# Shaping a minibinder against a response regulator

Let's begin with a valine. It sits on a helix of our target, a response regulator from Pleomorphomonadaceae, with side chains from a 63-residue minibinder gathered around it. Every structure and binding effect here is computed, and none is measured.

Here is the target: MAAVSYLALDGLRIGLVDDNAYSRRLVRAMLNGFGIRQIVEGATAQDGWDMVVRARPDILLLDWNLPDVDGVALLNRIRTHPSDEIATQYVVFLSAYSGQRQVLTAVRIGANDFIVKPVSPRLLYDRLKRLSTARIGYMRRDGRAVPVLPGQMQVRLPEPPAPARPAPPETGDITYL

And here is the starting binder: MDEEDELIEEFKKVLEKHPSSLSSAMQEKLQRFLDGDVDYEEVMKVIPFYELKRLYQDYKRSQ

Structure prediction before any mutation:
Amino acid sequence: MAAVSYLALDGLRIGLVDDNAYSRRLVRAMLNGFGIRQIVEGATAQDGWDMVVRARPDILLLDWNLPDVDGVALLNRIRTHPSDEIATQYVVFLSAYSGQRQVLTAVRIGANDFIVKPVSPRLLYDRLKRLSTARIGYMRRDGRAVPVLPGQMQVRLPEPPAPARPAPPETGDITYL
Amino acid sequence: MDEEDELIEEFKKVLEKHPSSLSSAMQEKLQRFLDGDVDYEEVMKVIPFYELKRLYQDYKRSQ
């Protein structure tokens, strides 16, 4: 019997920011179908910021166009944050428009993925699964946390120290697991 | 020249290096994307976002 091997996904907390309630319901239904039960929803970039800081989702699904500021502004705020835990938030854009400028901007500012709407359940599942199992390192460049592909850079984090580091370092060290 | 034009030019320079990870067909499709002839929805069928990121990071590292 083929088991639903989606246990890694059902343990995920997903943030979903989209000002269109219909879009949010469609994506939420897909996430529910993957067995994901921890879903935090928002309609504005401020909602997205609040959930990153307070709820700490494993992956943020972020609409490009939001009523207060665009998703680019939110991602820039995240990636330039001095806390490594915030700055390394996994972010996936969901965008109705996919012109060169939007996609290339997403690459430059450090999005983890970019999915063109309408979102297919199979594509969304595959991308969430990839992120949930990937070891994505980050390094700081001019204060911005930039994702580094595995094997792309020879940046070695120090072996985890003895317990009790008082605060996360501000460095761009690659983070394990 | 605004930041969007600079970004497109940076990616055109990436493609000018003829990255070996892209077939000729993939490079042609990326070129059309950079020229504004096709949207990413068409490109993503053959070049996932992950690959665009790798190409850009390789280029920036070489600068």

That valine is the target's V107, near L104 and R108. Each design mutates the current lead, the best binder so far, so every mutation names a binder position.

## 1. D5E, E6R, D58L and R61M

Binder D5 grazes target R101, R61 grazes target Q152, and E6 and D58 have no steady partner. Versus the starting binder, this design is predicted to bind better, and it becomes the current lead. None of the new side chains holds a steady contact, but binder D2 and E3 gain salt bridges to target R101 and R108. The benefit may be indirect, and we cannot credit any single mutation.

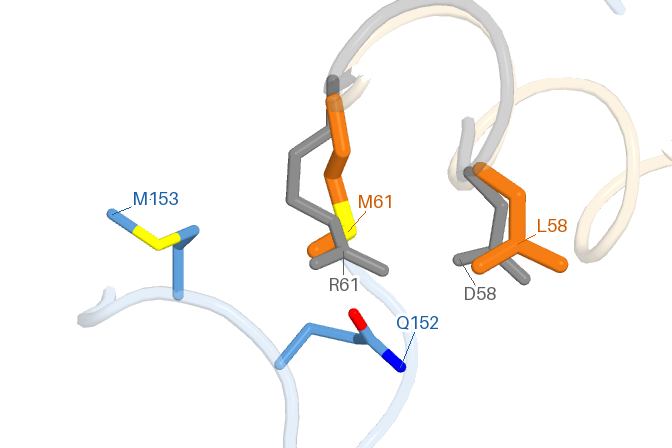
R61M and D58L near target Q152 and M153, with old side chains gray, new ones orange and target residues blue. Each close-up shows one of several predicted models, with close polar atoms joined by dashes; the text counts only contacts that most of the models share.

## 2. Y40L, L52M, K53R and Q57R

Binder Y40 lies against target S98, V103 and F114, and L52 against V107. Binder K53 and Q57 hydrogen-bond to the target backbone at N112 and L149. Adding these mutations should make binding much weaker, the prediction says. No reliable pose emerges, so the cause stays open.

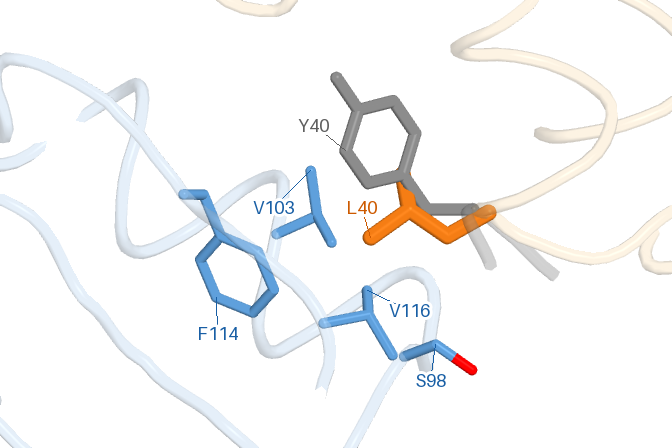
Y40L beside target S98, V103, F114 and V116.

## 3. F49H

Binder F49 nestles among target V103, A106, V107 and the stretch from A111 to F114. Here is the computed call for F49H: binding is sharply down. Histidine keeps only V107, D113 and F114. A smaller, more polar ring probably suits this largely hydrophobic pocket poorly.

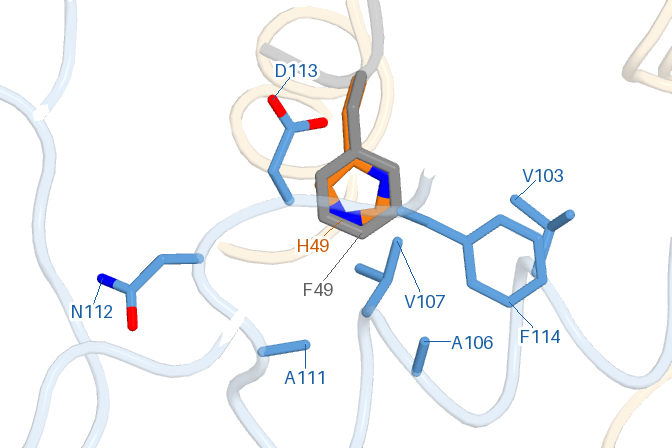
F49H among target V103, V107 and F114.

## 4. E3Q

Binder E3 forms a salt bridge with target R108. The E3Q change seems to do little to predicted binding, and the lead stays. Glutamine hydrogen-bonds to the same arginine, which may make up for the lost charge.

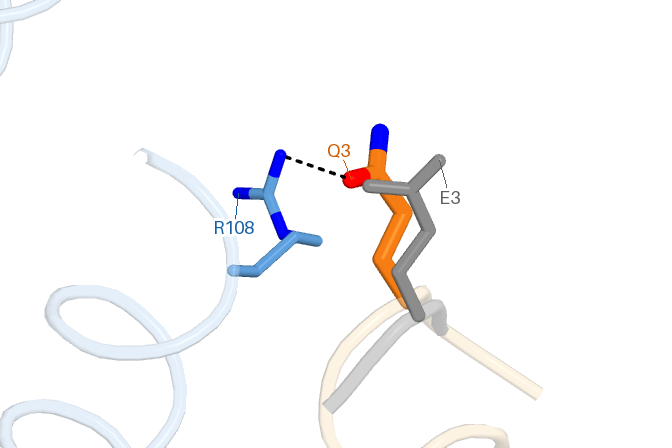
E3Q beside target R108.

## 5. Y56E

Binder Y56, in helix 4, rests on target V107 and R108. Versus the current lead, Y56E is predicted to bind worse. Glutamate keeps V107 but loses R108, despite their opposite charges. The ring's broad packing surface is likely what counts.

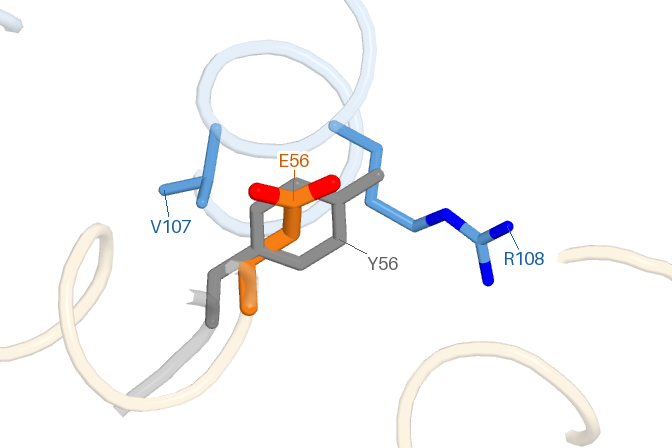
Y56E beside target V107 and R108.

## 6. E4S, D39S, F49H and Y50Q

Binder E4 pairs with target R101 and R108, D39 touches S98, F49 fills its pocket, and Y50 leans on R130. With these mutations added, expect much weaker binding. The binder finds no convincing placement. F49H was damaging alone and may be explanation enough.

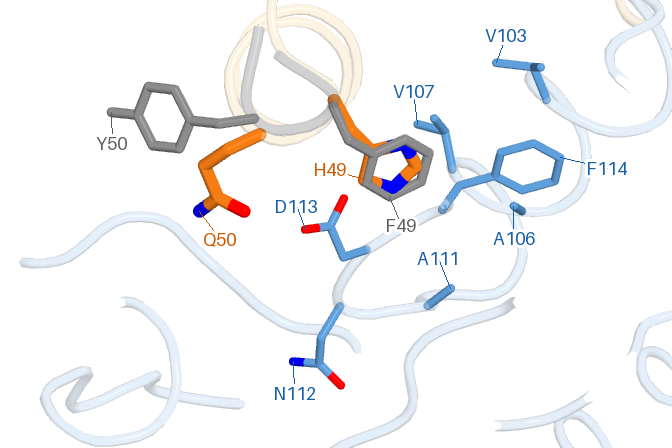
F49H and Y50Q, with target V103, V107 and F114.

## 7. F49Q

We return to binder F49, in its pocket between target V107 and F114. The computed call for F49Q: binding is far down. There is no trustworthy pose to inspect, but a flexible amide presumably cannot replace a nonpolar ring.

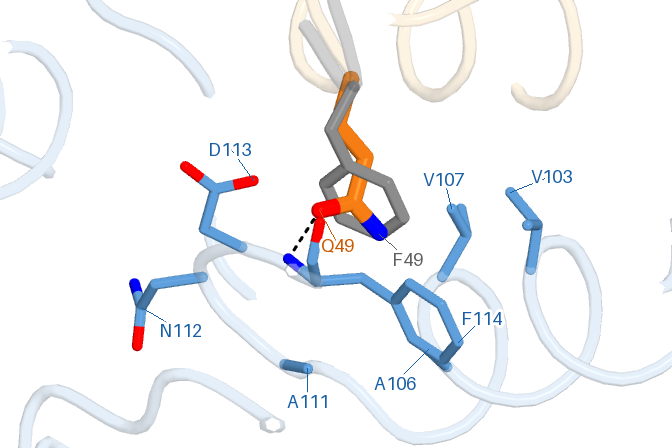
F49Q among target V103, V107 and F114.

## 8. L34M, F49E, Y50F and R54N

Binder L34 makes a backbone hydrogen bond to target Q100, F49 occupies the pocket, Y50 meets R130, and R54 meets L149. These changes seem to hurt predicted binding badly, and the pose is uncertain. A negative charge in the pocket, beside target D113, is a plausible cause, though untested alone.

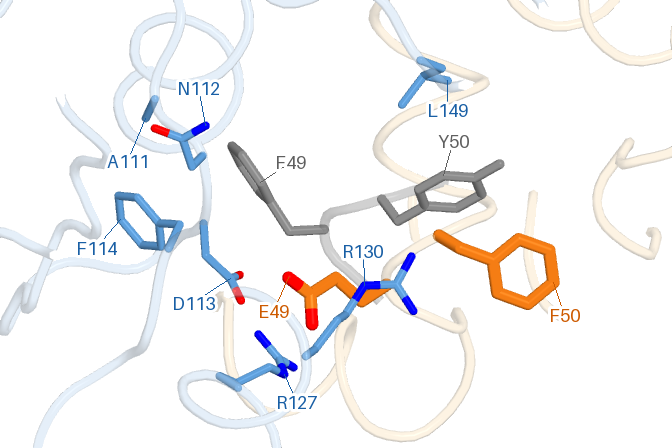
F49E and Y50F laid onto the earlier design's pose, near target D113, F114 and R130.

## 9. L7V, E41N, M44K and K60L

Binder L7 touches target L104, E41 and M44 touch V116, and K60 sits against the like-charged R141. Versus the current lead, this design is predicted to bind about equally well, and we leave it behind. Binder V7 reaches L104 and R108, and L60 packs against R141 without the repulsion, while N41 and K44 only brush V116. Gains and losses may cancel.

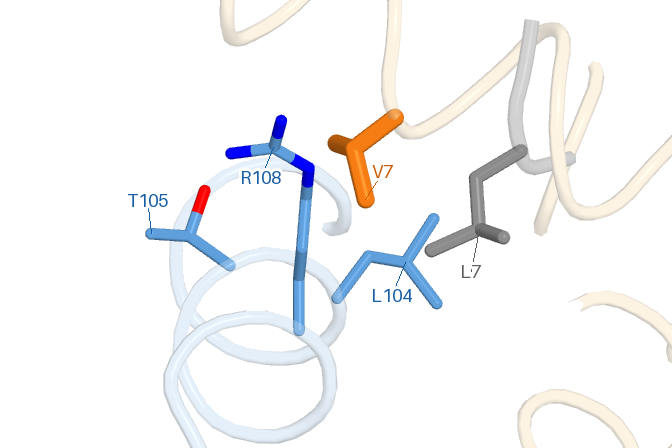
L7V beside target L104, T105 and R108.

## 10. L7K

Binder L7, in helix 1, makes a hydrophobic contact with target L104. Adding L7K should make binding weaker, by prediction. Lysine leaves L104 and lies beside target R108, which loses its salt bridge to binder E3. Charge repulsion is the likely problem.

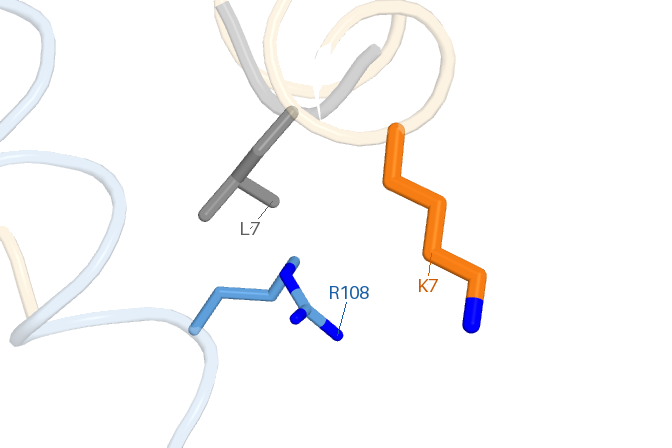
L7K beside target R108, with the old binder laid onto the new pose.

## 11. K53I

Binder K53, in helix 4, hydrogen-bonds to the backbone of target N112. Here is the computed call for K53I: binding is up, and this becomes the current lead. Isoleucine packs against target L149, perhaps a better bargain than partly burying a charge. Binder F49 loses some pocket contacts, though, so the explanation is incomplete.

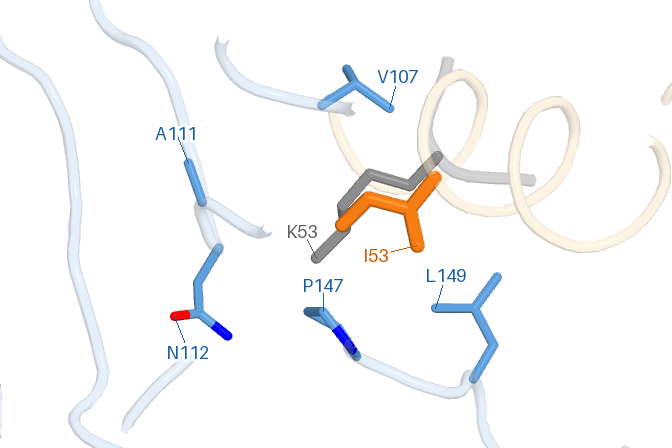
K53I near target N112, P147 and L149.

## 12. L7A

Binder L7 still rests on target L104. The L7A change seems to help predicted binding, and the new lead carries it along with K53I. Alanine touches both L104 and R108, while binder R6 and I8 pick up target R108 and R101. A small, uncharged side chain may let helix 1 settle more snugly.

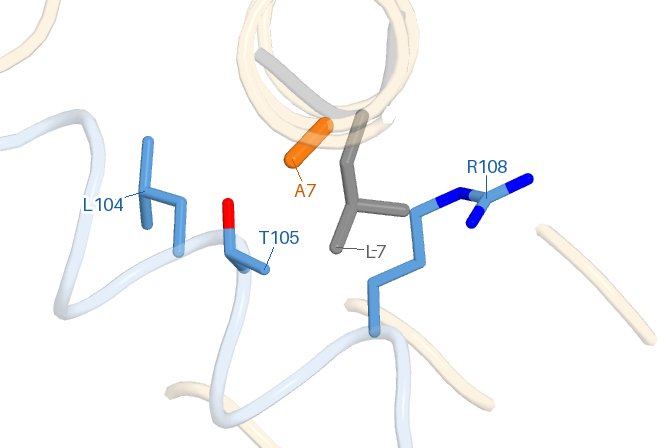
L7A near target L104, T105 and R108, with the old binder laid onto the new pose.

## 13. L34Y

Binder L34, in helix 2, now only skims target Q100 and L104. Versus the current lead, L34Y is predicted to bind far worse. Tyrosine packs against L104, but binder L52 loses that residue and F33 loses target G99. The bulky ring may displace its neighbors.

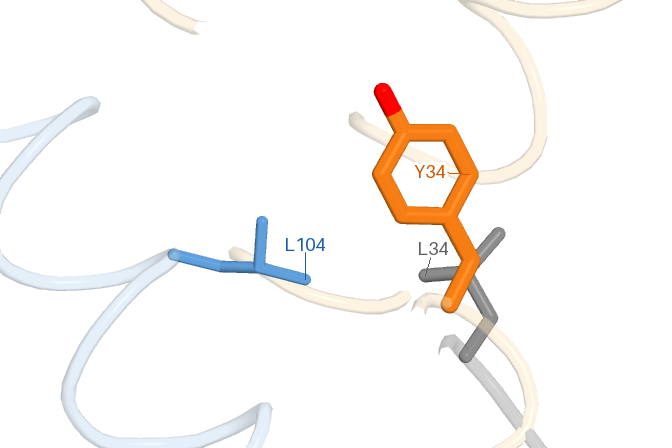
L34Y beside target L104.

## 14. E10W, D35T, Y56D and K60E

Binder E10 pairs with target R108, D35 grazes Q100, Y56 covers V107 and R108, and K60 contacts R141. Adding these mutations is expected to make binding much weaker. Binder D56 and E60 both form salt bridges with R141, and W10 finds L104, but the pose shifts and E3 loses R108. The new ion pairs apparently cannot repay the lost hold on R108.

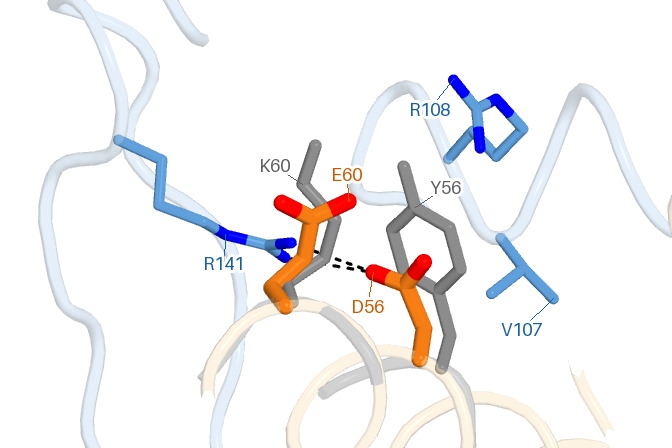
Y56D and K60E near target V107, R108 and R141.

## 15. Y50F

Binder Y50 lies along target R130. The computed call for Y50F: binding is essentially flat, so the lead stands. Phenylalanine keeps the contact, suggesting that the hydroxyl contributes little.

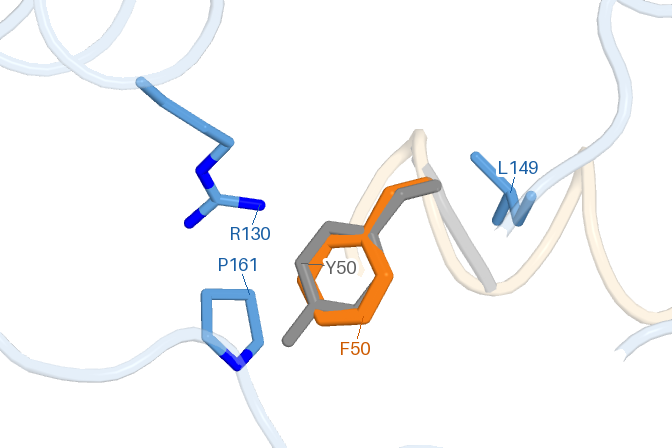
Y50F near target R130, L149 and P161.

## 16. L52V

Binder L52 spans target L104 and V107. The L52V change seems to hurt greatly in the prediction. Valine reaches only V107, and binder F33 also loses L104. The shorter side chain probably leaves a gap in the hydrophobic center, and valine is also less comfortable in a helix.

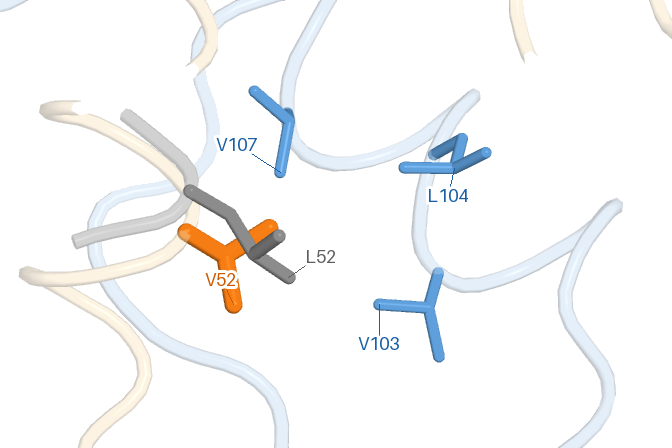
L52V beside target V103, L104 and V107.

## 17. F49W

In the current lead, binder F49 contacts the whole pocket, from target V103 to F114. Versus that lead, F49W is predicted to bind worse. Tryptophan keeps most contacts and hydrogen-bonds to the backbone of target A111, but binder L52 loses L104 and I53 loses N112. The larger ring may be too much for the space.

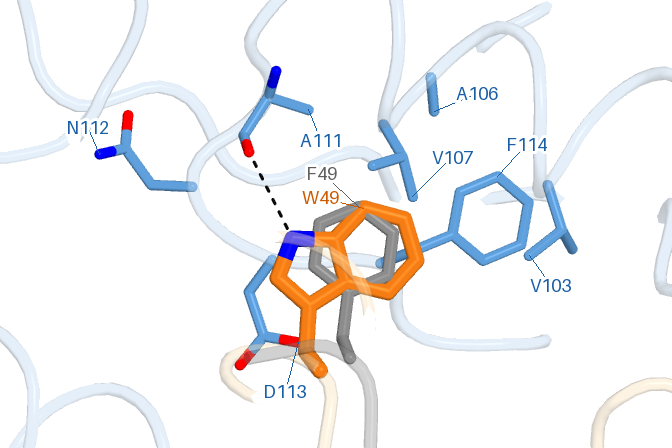
F49W among target V107, A111 and F114.

## 18. E3D

Binder E3 now hydrogen-bonds to target N76 and pairs with R108. Adding E3D should leave predicted binding about the same, and we keep the lead. Aspartate gives up N76 but retains the salt bridge. As with glutamine, a polar link to R108 appears sufficient.

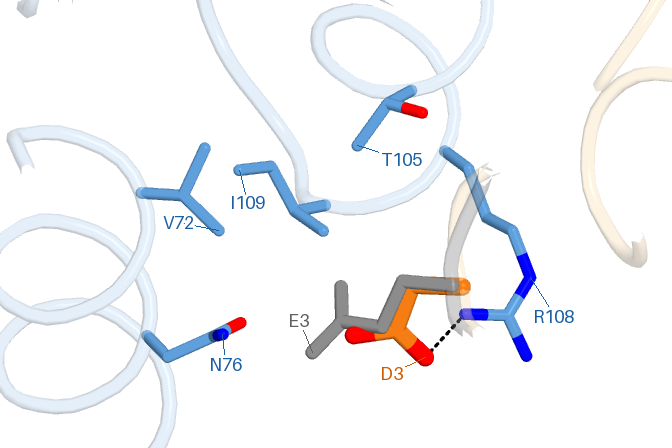
E3D near target N76 and R108.

## 19. F49N

Binder F49 packs against target V103, V107 and their pocket neighbors. Here is the computed call for F49N: binding is steeply down. Asparagine hydrogen-bonds to target D113 and the F114 backbone, but the packing vanishes, and binder Y40 loses its backbone bond to target S98. Polar contacts seem a poor substitute for filling this pocket.

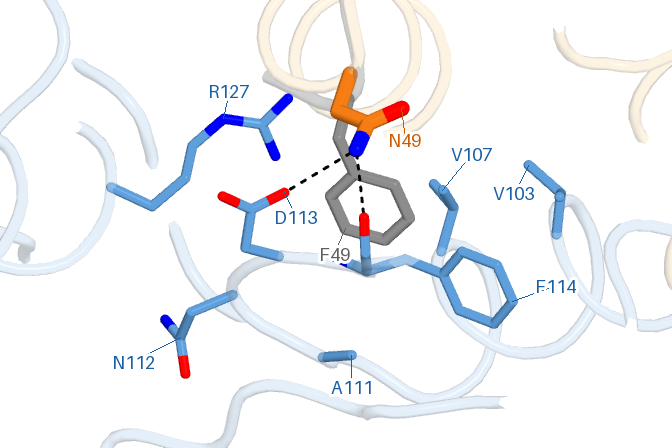
F49N near target V107, D113 and F114.

## What this target wants

The best binder is design 12, carrying D5E, E6R, L7A, K53I, D58L and R61M. It is predicted to bind far better than the start, with a confidently modelled interface.

Its sequence is: MDEEERAIEEFKKVLEKHPSSLSSAMQEKLQRFLDGDVDYEEVMKVIPFYELIRLYQLYKMSQ

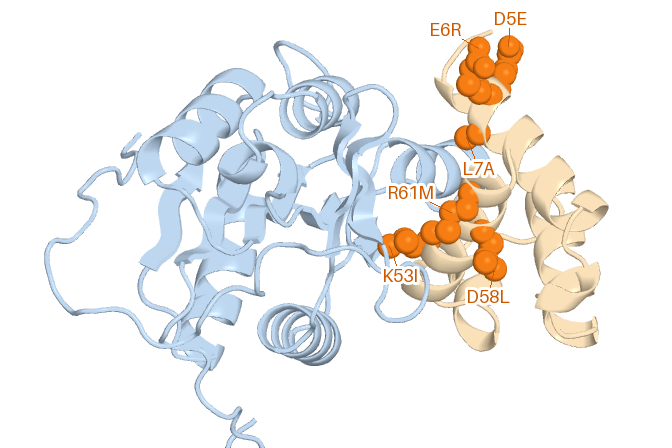
The final complex, with the target pale blue, the binder pale orange and side chains that differ from the start as orange spheres.

The predictions favor a closely fitted hydrophobic center. Binder position 49 wants phenylalanine, since polar replacements fare much worse and even tryptophan loses ground. Position 52 wants leucine's reach across target L104 and V107, and position 56 favors tyrosine over an acid. Isoleucine beats lysine at 53, and either tyrosine or phenylalanine serves at 50. Binder F11, F33 and Y40 complete the packing, though none is tested alone.

Along helix 1, the predictions favor alanine at 7 and an acid or amide at 3, facing target R108. They argue against a positive charge at 7, a bulky ring at 34, and trading hydrophobic packing for extra polar bonds.